Interviewer: The target is UPF0254 protein MmarC5_0742 from Methanococcus maripaludis.

Target sequence: MISVATAECFTHGKIGIKIHKMACGYRELEKDPNYGIINGNVFVMASMFLPSKKGIESILNVKLPEPDYVFKYSKAYTQENDILVAKMVANALKNKLKCNIAISSTAGVGKGAVCILTDNNEYVFTSDVYGDLIKGENILKRQTNGLNKSFDTFVEILKKEYGLK

Starting minibinder: GKLTREELEKGVREVLGDYLTERMIQIVVDDLDENQDIYLGPNATPDVFEIFLLENKDDIIEEAAAKARN

The predicted pose of the binder on its target:
């Protein structure tokens, strides 16, 4: 059984929760074409919403770069630093929990970044939606696109690397 | 698979109508109609749409209220 953990900022833990619901066989998701790929093959060790630098560093024992912006109690970065931070967080998560697949997400000003780290490969991508956490622009739109794109990528990884159908 | 604007409006009214003014409903429906592939993906169904509305209820209401004040 493939173990998964997530440390999410802009997607609010929703990637891990969606994977968990399918892995456990929530009835309302039985019609999803990806249900059979996930149900019985995957389990979620943890899904974490970690919006702050201090929270991430304390829980995952990692040192992040100084944020480009501060939004109340949350860290925020530019596009380039979102990519760097997503990679750092996924690596720290995988090292801490020893999961097969670690997923991280973060988004400040830009399209954000998601990293999916497997035992063999590192997948880094952005949402398709430019957003701005400081101005409050496109927040839900960017979150939803990021969630959908991350879930679709996760399913493709299960098919390609783990031979699931 | 795309939902028509009429289908989007129907779903928004059925799931969120008690929480939205008429102006807020039109703001939400316009945004969904313009960005359906982003919110719901390329193969949206009424079931997927209902789940989206329920899961994002508070965020949709808050965002629509903010846009209506402007």
């Amino acid at each position: 059984m493939i173990s998964v953990a997530t440390a999410e900022c802009f997607t609010h833990g929703k990637i891990g929760i969606k994977i968990h619901k399918m892995a456990c066989g929530y009835r309302e998701l039985e019609k999803d074409p990806n249900y059979g790929i996930i149900n019985g093959n995957v389990f979620v060790m943890a899904s974490m919403f970690l919006p702050s630098k201090k929270g991430i560093e304390s829980i995952l024992n990692v040192k992040l770069p100084e944020p480009d912006y501060v939004f109340k109690y949350s860290k925020a970065y530019t596009q380039e630093n979102d990519i760097l931070v997503a990679k750092m967080v996924a690596n720290a998560l995988k090292n801490k929990l020893k999961c097969n697949i670690a997923i991280s997400s973060t988004a400040g000003v830009g399209k954000g970044a998601v990293c999916i780290l497997t035992d063999n490969n590192e997948y880094v991508f952005t949402s398709d939606v430019y957003g701005d956490l400081i101005k409050g622009e496109n927040i839900l739109k960017r979150q939803t696109n990021g969630l959908n794109k991350s879930f679709d990528t996760f399913v493709e990884i299960l098919k390609k690397e783990y031979g699931l159908k | 698979g795309k939902l028509t604007r009429e289908e989007l409006e129907k779903g928004v009214r059925e799931v969120l109508g008690d929480y939205l003014t008429e102006r807020m409903i039109q703001i939400v429906v316009d945004d969904l109609d313009e960005n359906q592939d982003i919110y719901l993906g390329p193969n949206a169904t009424p079931d997927v749409f209902e789940i989206f509305l329920l899961e994002n209820k508070d965020d949709i209401i808050e965002e629509a209220a903010a846009k209506a004040r402007n």

Designer: All structures and binding outcomes here are computed, not measured.

Interviewer: What does the binder mutant Leu40→Phe + Lys57→Ile do?

Designer: It is more likely to bind, by the model, and becomes the running best. The starting binder cannot be placed reliably on the target, but this one can. Phe40, in helix 2, just grazes target Asn148, while Ile57, in helix 3, makes no lasting contact. Either edit could be responsible.

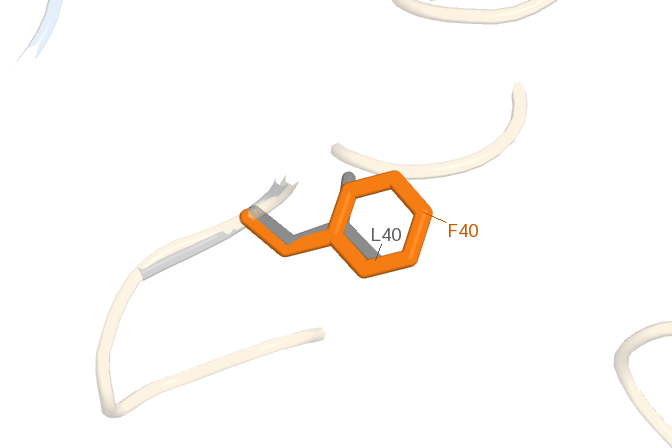
Leu40→Phe, with the old side chain gray and the new one orange; target residues, blue in close-ups, are too distant to appear. Dashes in these pictures mark polar contacts in a single prediction; the description keeps to bonds found in a majority of the models.

Interviewer: What about Leu8→Ile + Phe40→Leu?

Designer: That is expected to reduce affinity, so it is dropped. Binder Leu8, in helix 1, has no regular target partner, and Phe40 only a marginal one, yet the mutant's placement becomes uncertain. Since it retains Ile57, I suspect the aromatic ring at 40 matters, though the edit at 8 clouds that inference.

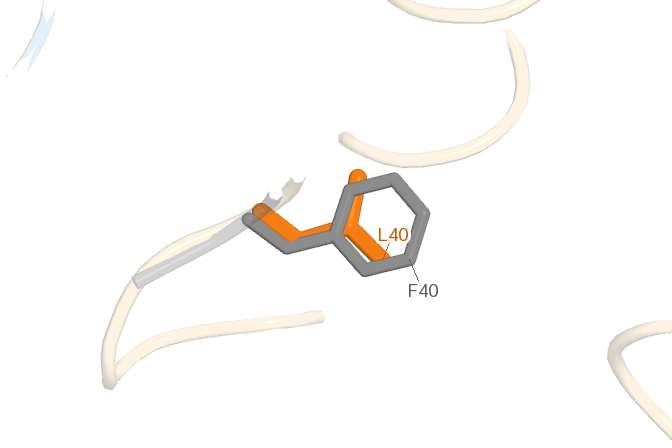
Phe40→Leu, with no target residue near enough to draw.

Interviewer: And Leu8→Ile + Asp33→Phe?

Designer: It is about level by the score, and the running best stands. Neither position engages the target, before or after. Elsewhere, binder Asn35, Tyr39 and Asp59 gain interactions with target Lys141, Lys14 in the case of Asp59, and Leu140 in the case of Tyr39, while binder Ile38 leaves target Val129.

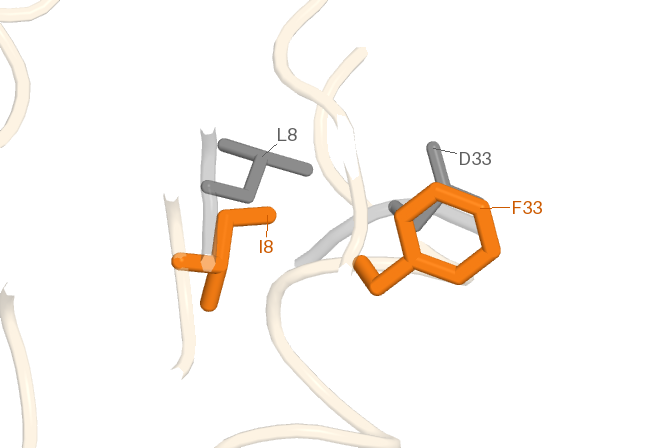
Leu8→Ile + Asp33→Phe, with no target residue in range.

Interviewer: How does Phe52→Asn fare?

Designer: The model makes it far less likely to bind, so Phe52 stays. This helix 3 ring rests against target Thr144, and with asparagine no dependable binding arrangement emerges. A small polar amide probably cannot replace the ring's broad nonpolar surface.

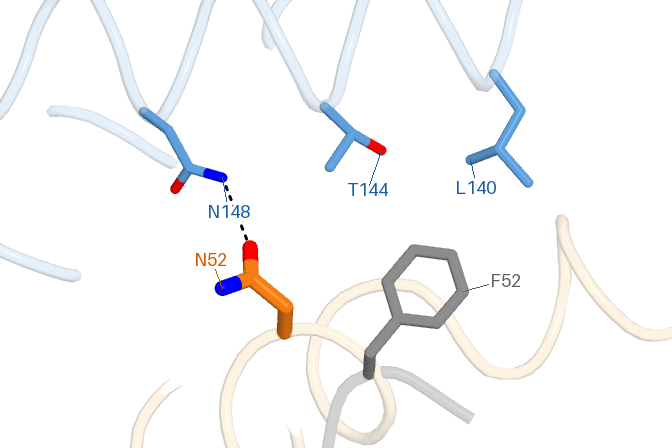
Phe52→Asn, with target Leu140, Thr144 and Asn148.

Interviewer: What comes of Phe52→Leu + Glu63→Val?

Designer: A large reduction in affinity is expected, and neither edit is kept. In the running best, Phe52 meets target Thr144, and Glu63, also in helix 3, hydrogen-bonds to the backbone of target Leu140. The mutant has no reliable placement. Leucine offers less surface than phenylalanine, and valine's side chain cannot hydrogen-bond, so either loss could matter.

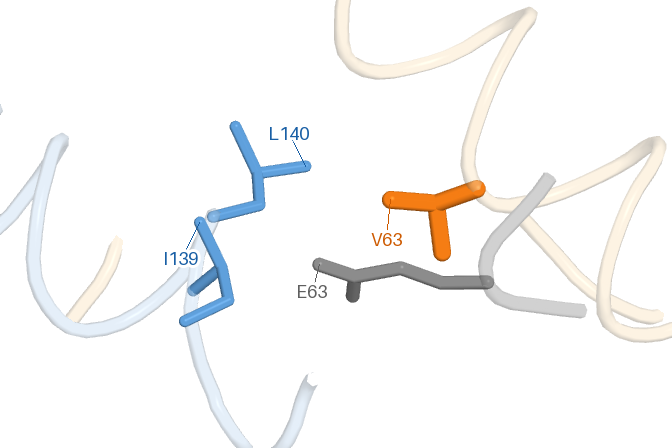
Glu63→Val, with target Ile139 and Leu140.

Interviewer: And Asn35→Asp + Asp47→Gly?

Designer: It is inferior by the score and is set aside. Asn35, in helix 2, lies against target Lys141, while Asp47 has no consistent partner. After the edits, the binder's position is uncertain. Glycine might loosen helix 3, but this pair cannot separate the two effects.

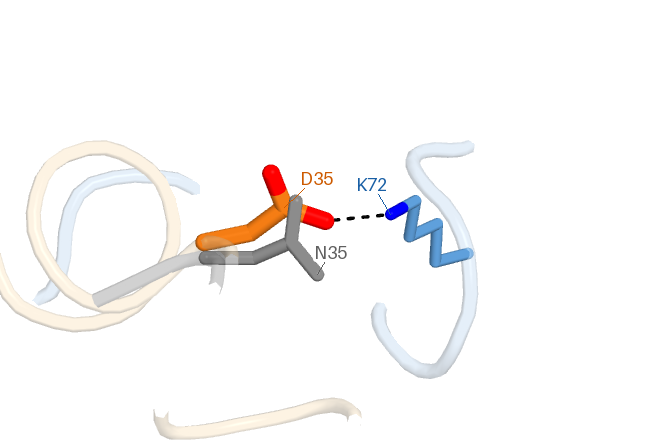
Asn35→Asp, with the old binder laid onto the new pose and target Lys72 drawn.

Interviewer: What happens with Pro42→Lys + Ala44→Leu?

Designer: This mutant is expected to enhance affinity greatly and becomes the running best. Both positions lie in a loop, without sustained target contact in either version. Binder Ile38 gives up its packing against target Val129 and gains a backbone hydrogen bond to target Asn145. The loop may reposition helix 2, but the contacts hardly explain so large a gain.

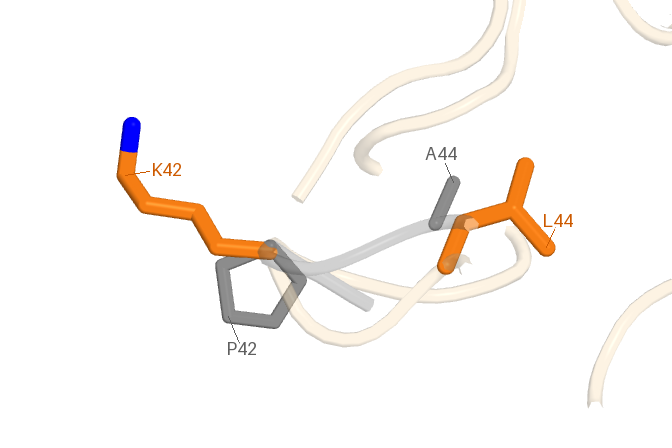
Pro42→Lys + Ala44→Leu, with no target residue close enough to show.

Interviewer: What about Asn35→Asp alone?

Designer: It is superior by the score and is carried forward. Aspartate keeps asparagine's packing against target Lys141 and adds a salt bridge to it. The two side chains are nearly the same shape, so the negative charge is the likely benefit. That casts suspicion on Asp47→Gly in the earlier pair, although the loop has since changed too.

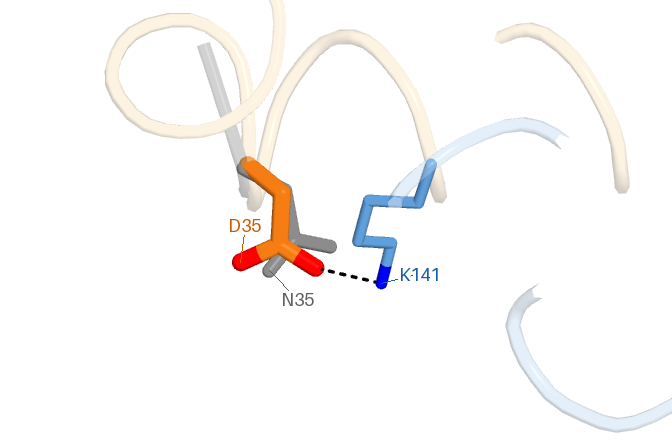
Asn35→Asp beside target Lys141.

Interviewer: How does Asn56→Ala compare?

Designer: Binding is less likely, by the model, so Asn56 remains. From helix 3, it hydrogen-bonds to target Lys14 and leans on target Leu140. Alanine still reaches the leucine but loses the bond, which suggests the polar tip is useful. Binder Phe40 also loses contact with target Thr144.

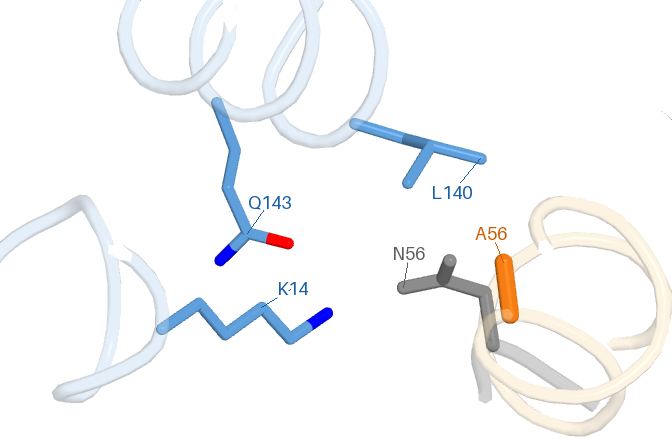
Asn56→Ala, with target Lys14, Leu140 and Gln143.

Interviewer: And Asp35→Tyr?

Designer: Affinity is expected to fall, so aspartate stays. Tyrosine still lies against target Lys141 but forms no salt bridge. Binder Phe40 also slips off target Thr144, and binder Glu63 loses its bond to target Leu140. Bulk appears to be a poor substitute for charge here.

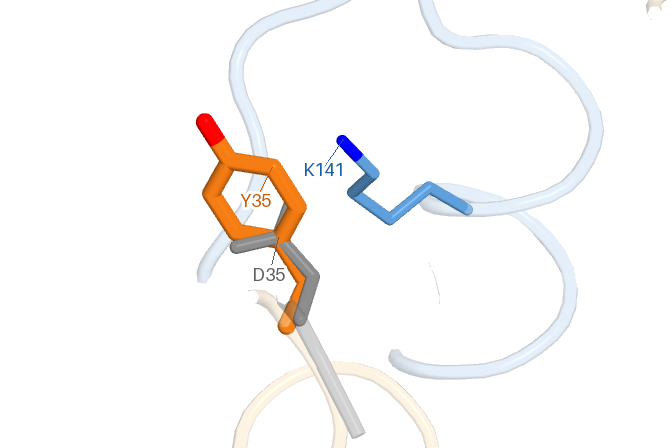
Asp35→Tyr beside target Lys141.

Interviewer: What does Ile38→Asp + Ile60→Leu do?

Designer: It is far inferior by the score and is discarded. In helix 2, Asp38 preserves isoleucine's contacts with target Lys141 and Asn145 and adds Val129. In helix 3, Leu60 still meets target Leu140. Binder Tyr39 and Asn43 gain hydrogen bonds to target Asn145 and Asp152, respectively, while binder Glu63 loses its own. Partly burying a charge at 38 may be costly, but neither edit is isolated.

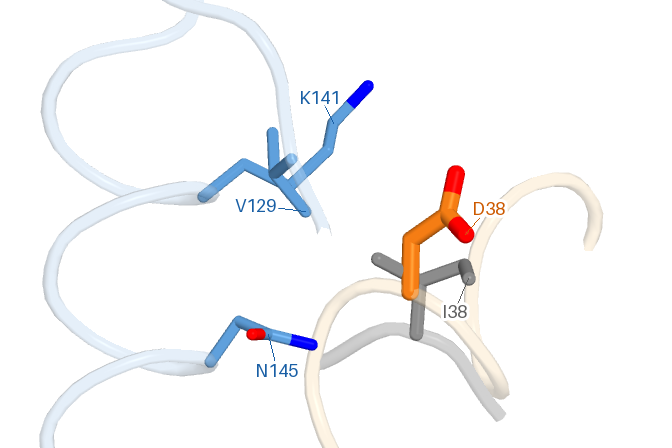
Ile38→Asp, with target Val129, Lys141 and Asn145.

Interviewer: What about Lys42→Pro + Phe52→Tyr?

Designer: Expected affinity is essentially unchanged, and the running best holds. Position 42 has no stable partner either way. Tyr52 keeps phenylalanine's contact with target Thr144 but not with Leu140, which binder Asp59 now touches. Unless the edits offset each other, another aromatic ring is tolerated at 52 and Lys42 is dispensable.

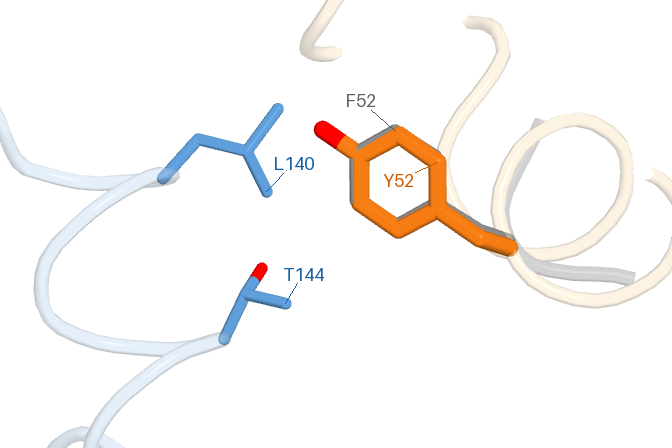
Phe52→Tyr, with target Leu140 and Thr144.

Interviewer: How does Asp31→Trp + Glu63→Ile fare?

Designer: By the model, it is much less likely to bind, and it is rejected. Asp31, in helix 2, forms a salt bridge with target Lys141, and Glu63 bonds to the backbone of target Leu140. Neither replacement carries a carboxylate for those roles, which may be why the mutant finds no convincing position.

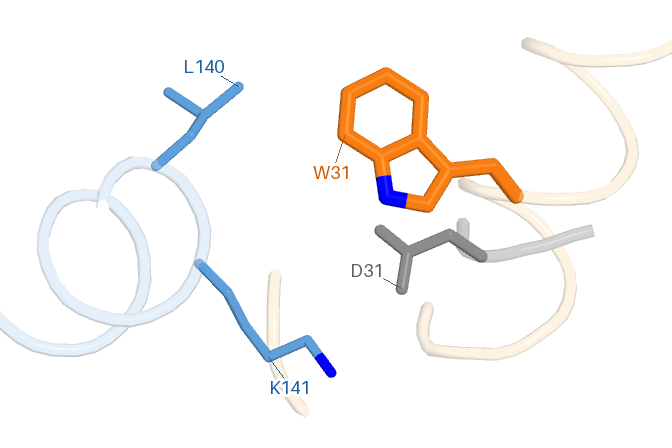
Asp31→Trp, with target Leu140 and Lys141.

Interviewer: And Asp35→Asn + Leu44→Ala?

Designer: It is expected to reduce affinity sharply, so both edits are dropped. The salt bridge from 35 to target Lys141 fades to a glancing touch, binder Ile38 loses its backbone bond to target Asn145, and binder Phe40 leaves target Thr144. Neither residue at 44 holds onto the target, so leucine may help indirectly, perhaps through loop shape.

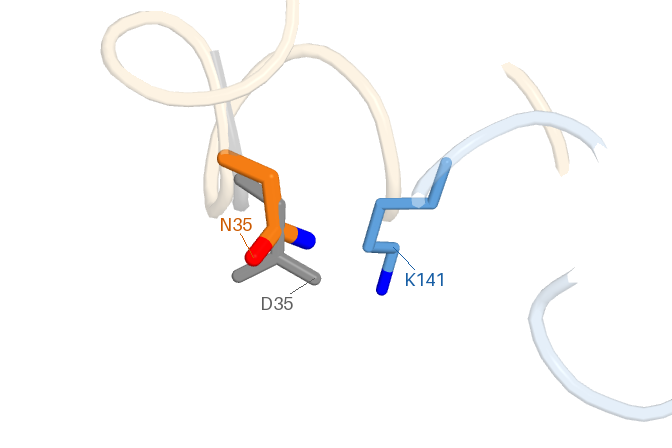
Asp35→Asn beside target Lys141.

Interviewer: What comes of Leu32→Ala + Asp35→Asn?

Designer: By the score it is greatly inferior, leaving the running best unchanged. Asn35 still rests on target Lys141, with a hydrogen bond replacing the salt bridge. Binder Phe40 and Glu63 lose their links to target Thr144 and Leu140, and binder Glu55 approaches the like-charged target Glu28. Position 32 has no persistent target contact either way, but leucine there may support helix 2.

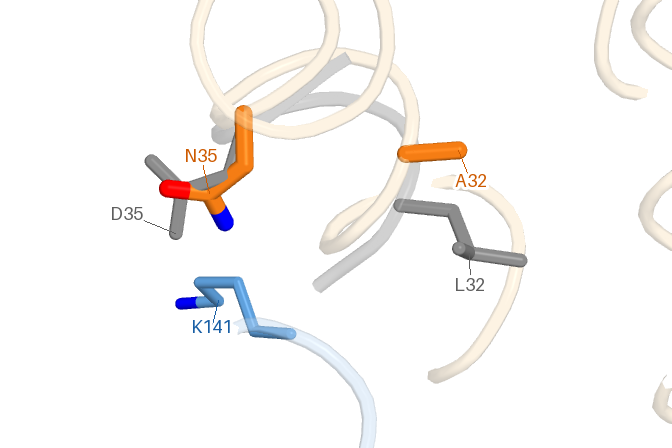
Leu32→Ala + Asp35→Asn, with target Lys141.

Interviewer: Which design is best overall?

Designer: The one carrying Asn35→Asp + Leu40→Phe + Pro42→Lys + Ala44→Leu + Lys57→Ile. The model makes it far more likely to bind than the start, with moderate confidence in its interface.

Final sequence: GKLTREELEKGVREVLGDYLTERMIQIVVDDLDEDQDIYFGKNLTPDVFEIFLLENIDDIIEEAAAKARN

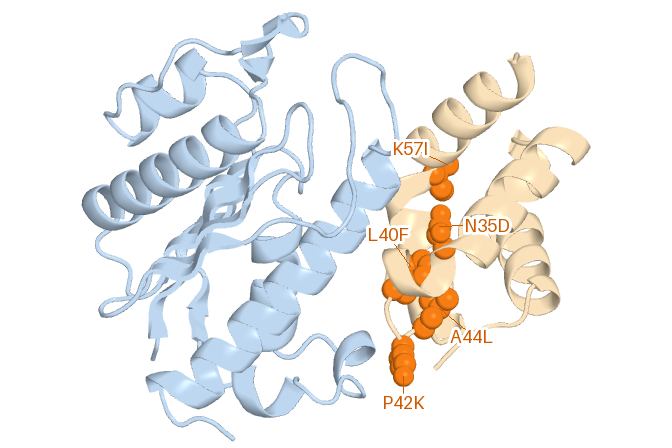
The whole final complex, with the target pale blue, the binder pale orange and side chains that differ from the start as orange spheres.

Interviewer: What does this target want from a binder?

Designer: The predictions favor helices 2 and 3 gathered around target Leu140, Lys141 and Thr144. On helix 2, acidic Asp31 and Asp35 pair with the lysine, while bulky Ile38 and Tyr39 lie against it and bond through their backbones to target Asn145 and Asn148, respectively. Aromatic rings at binder positions 39, 40 and 52 cover the threonine. On helix 3, Phe52, Asn56 and nonpolar Ile60 meet the leucine, Glu63 bonds to its backbone, and the amide of Asn56 reaches target Lys14.

They also favor keeping binder Leu32 and Leu44, though that evidence comes from paired edits. They disfavor removing the charge at 35, the ring at 52 or the amide at 56 and, less certainly, placing an acid at 38 or hydrophobic residues at 31 and 63.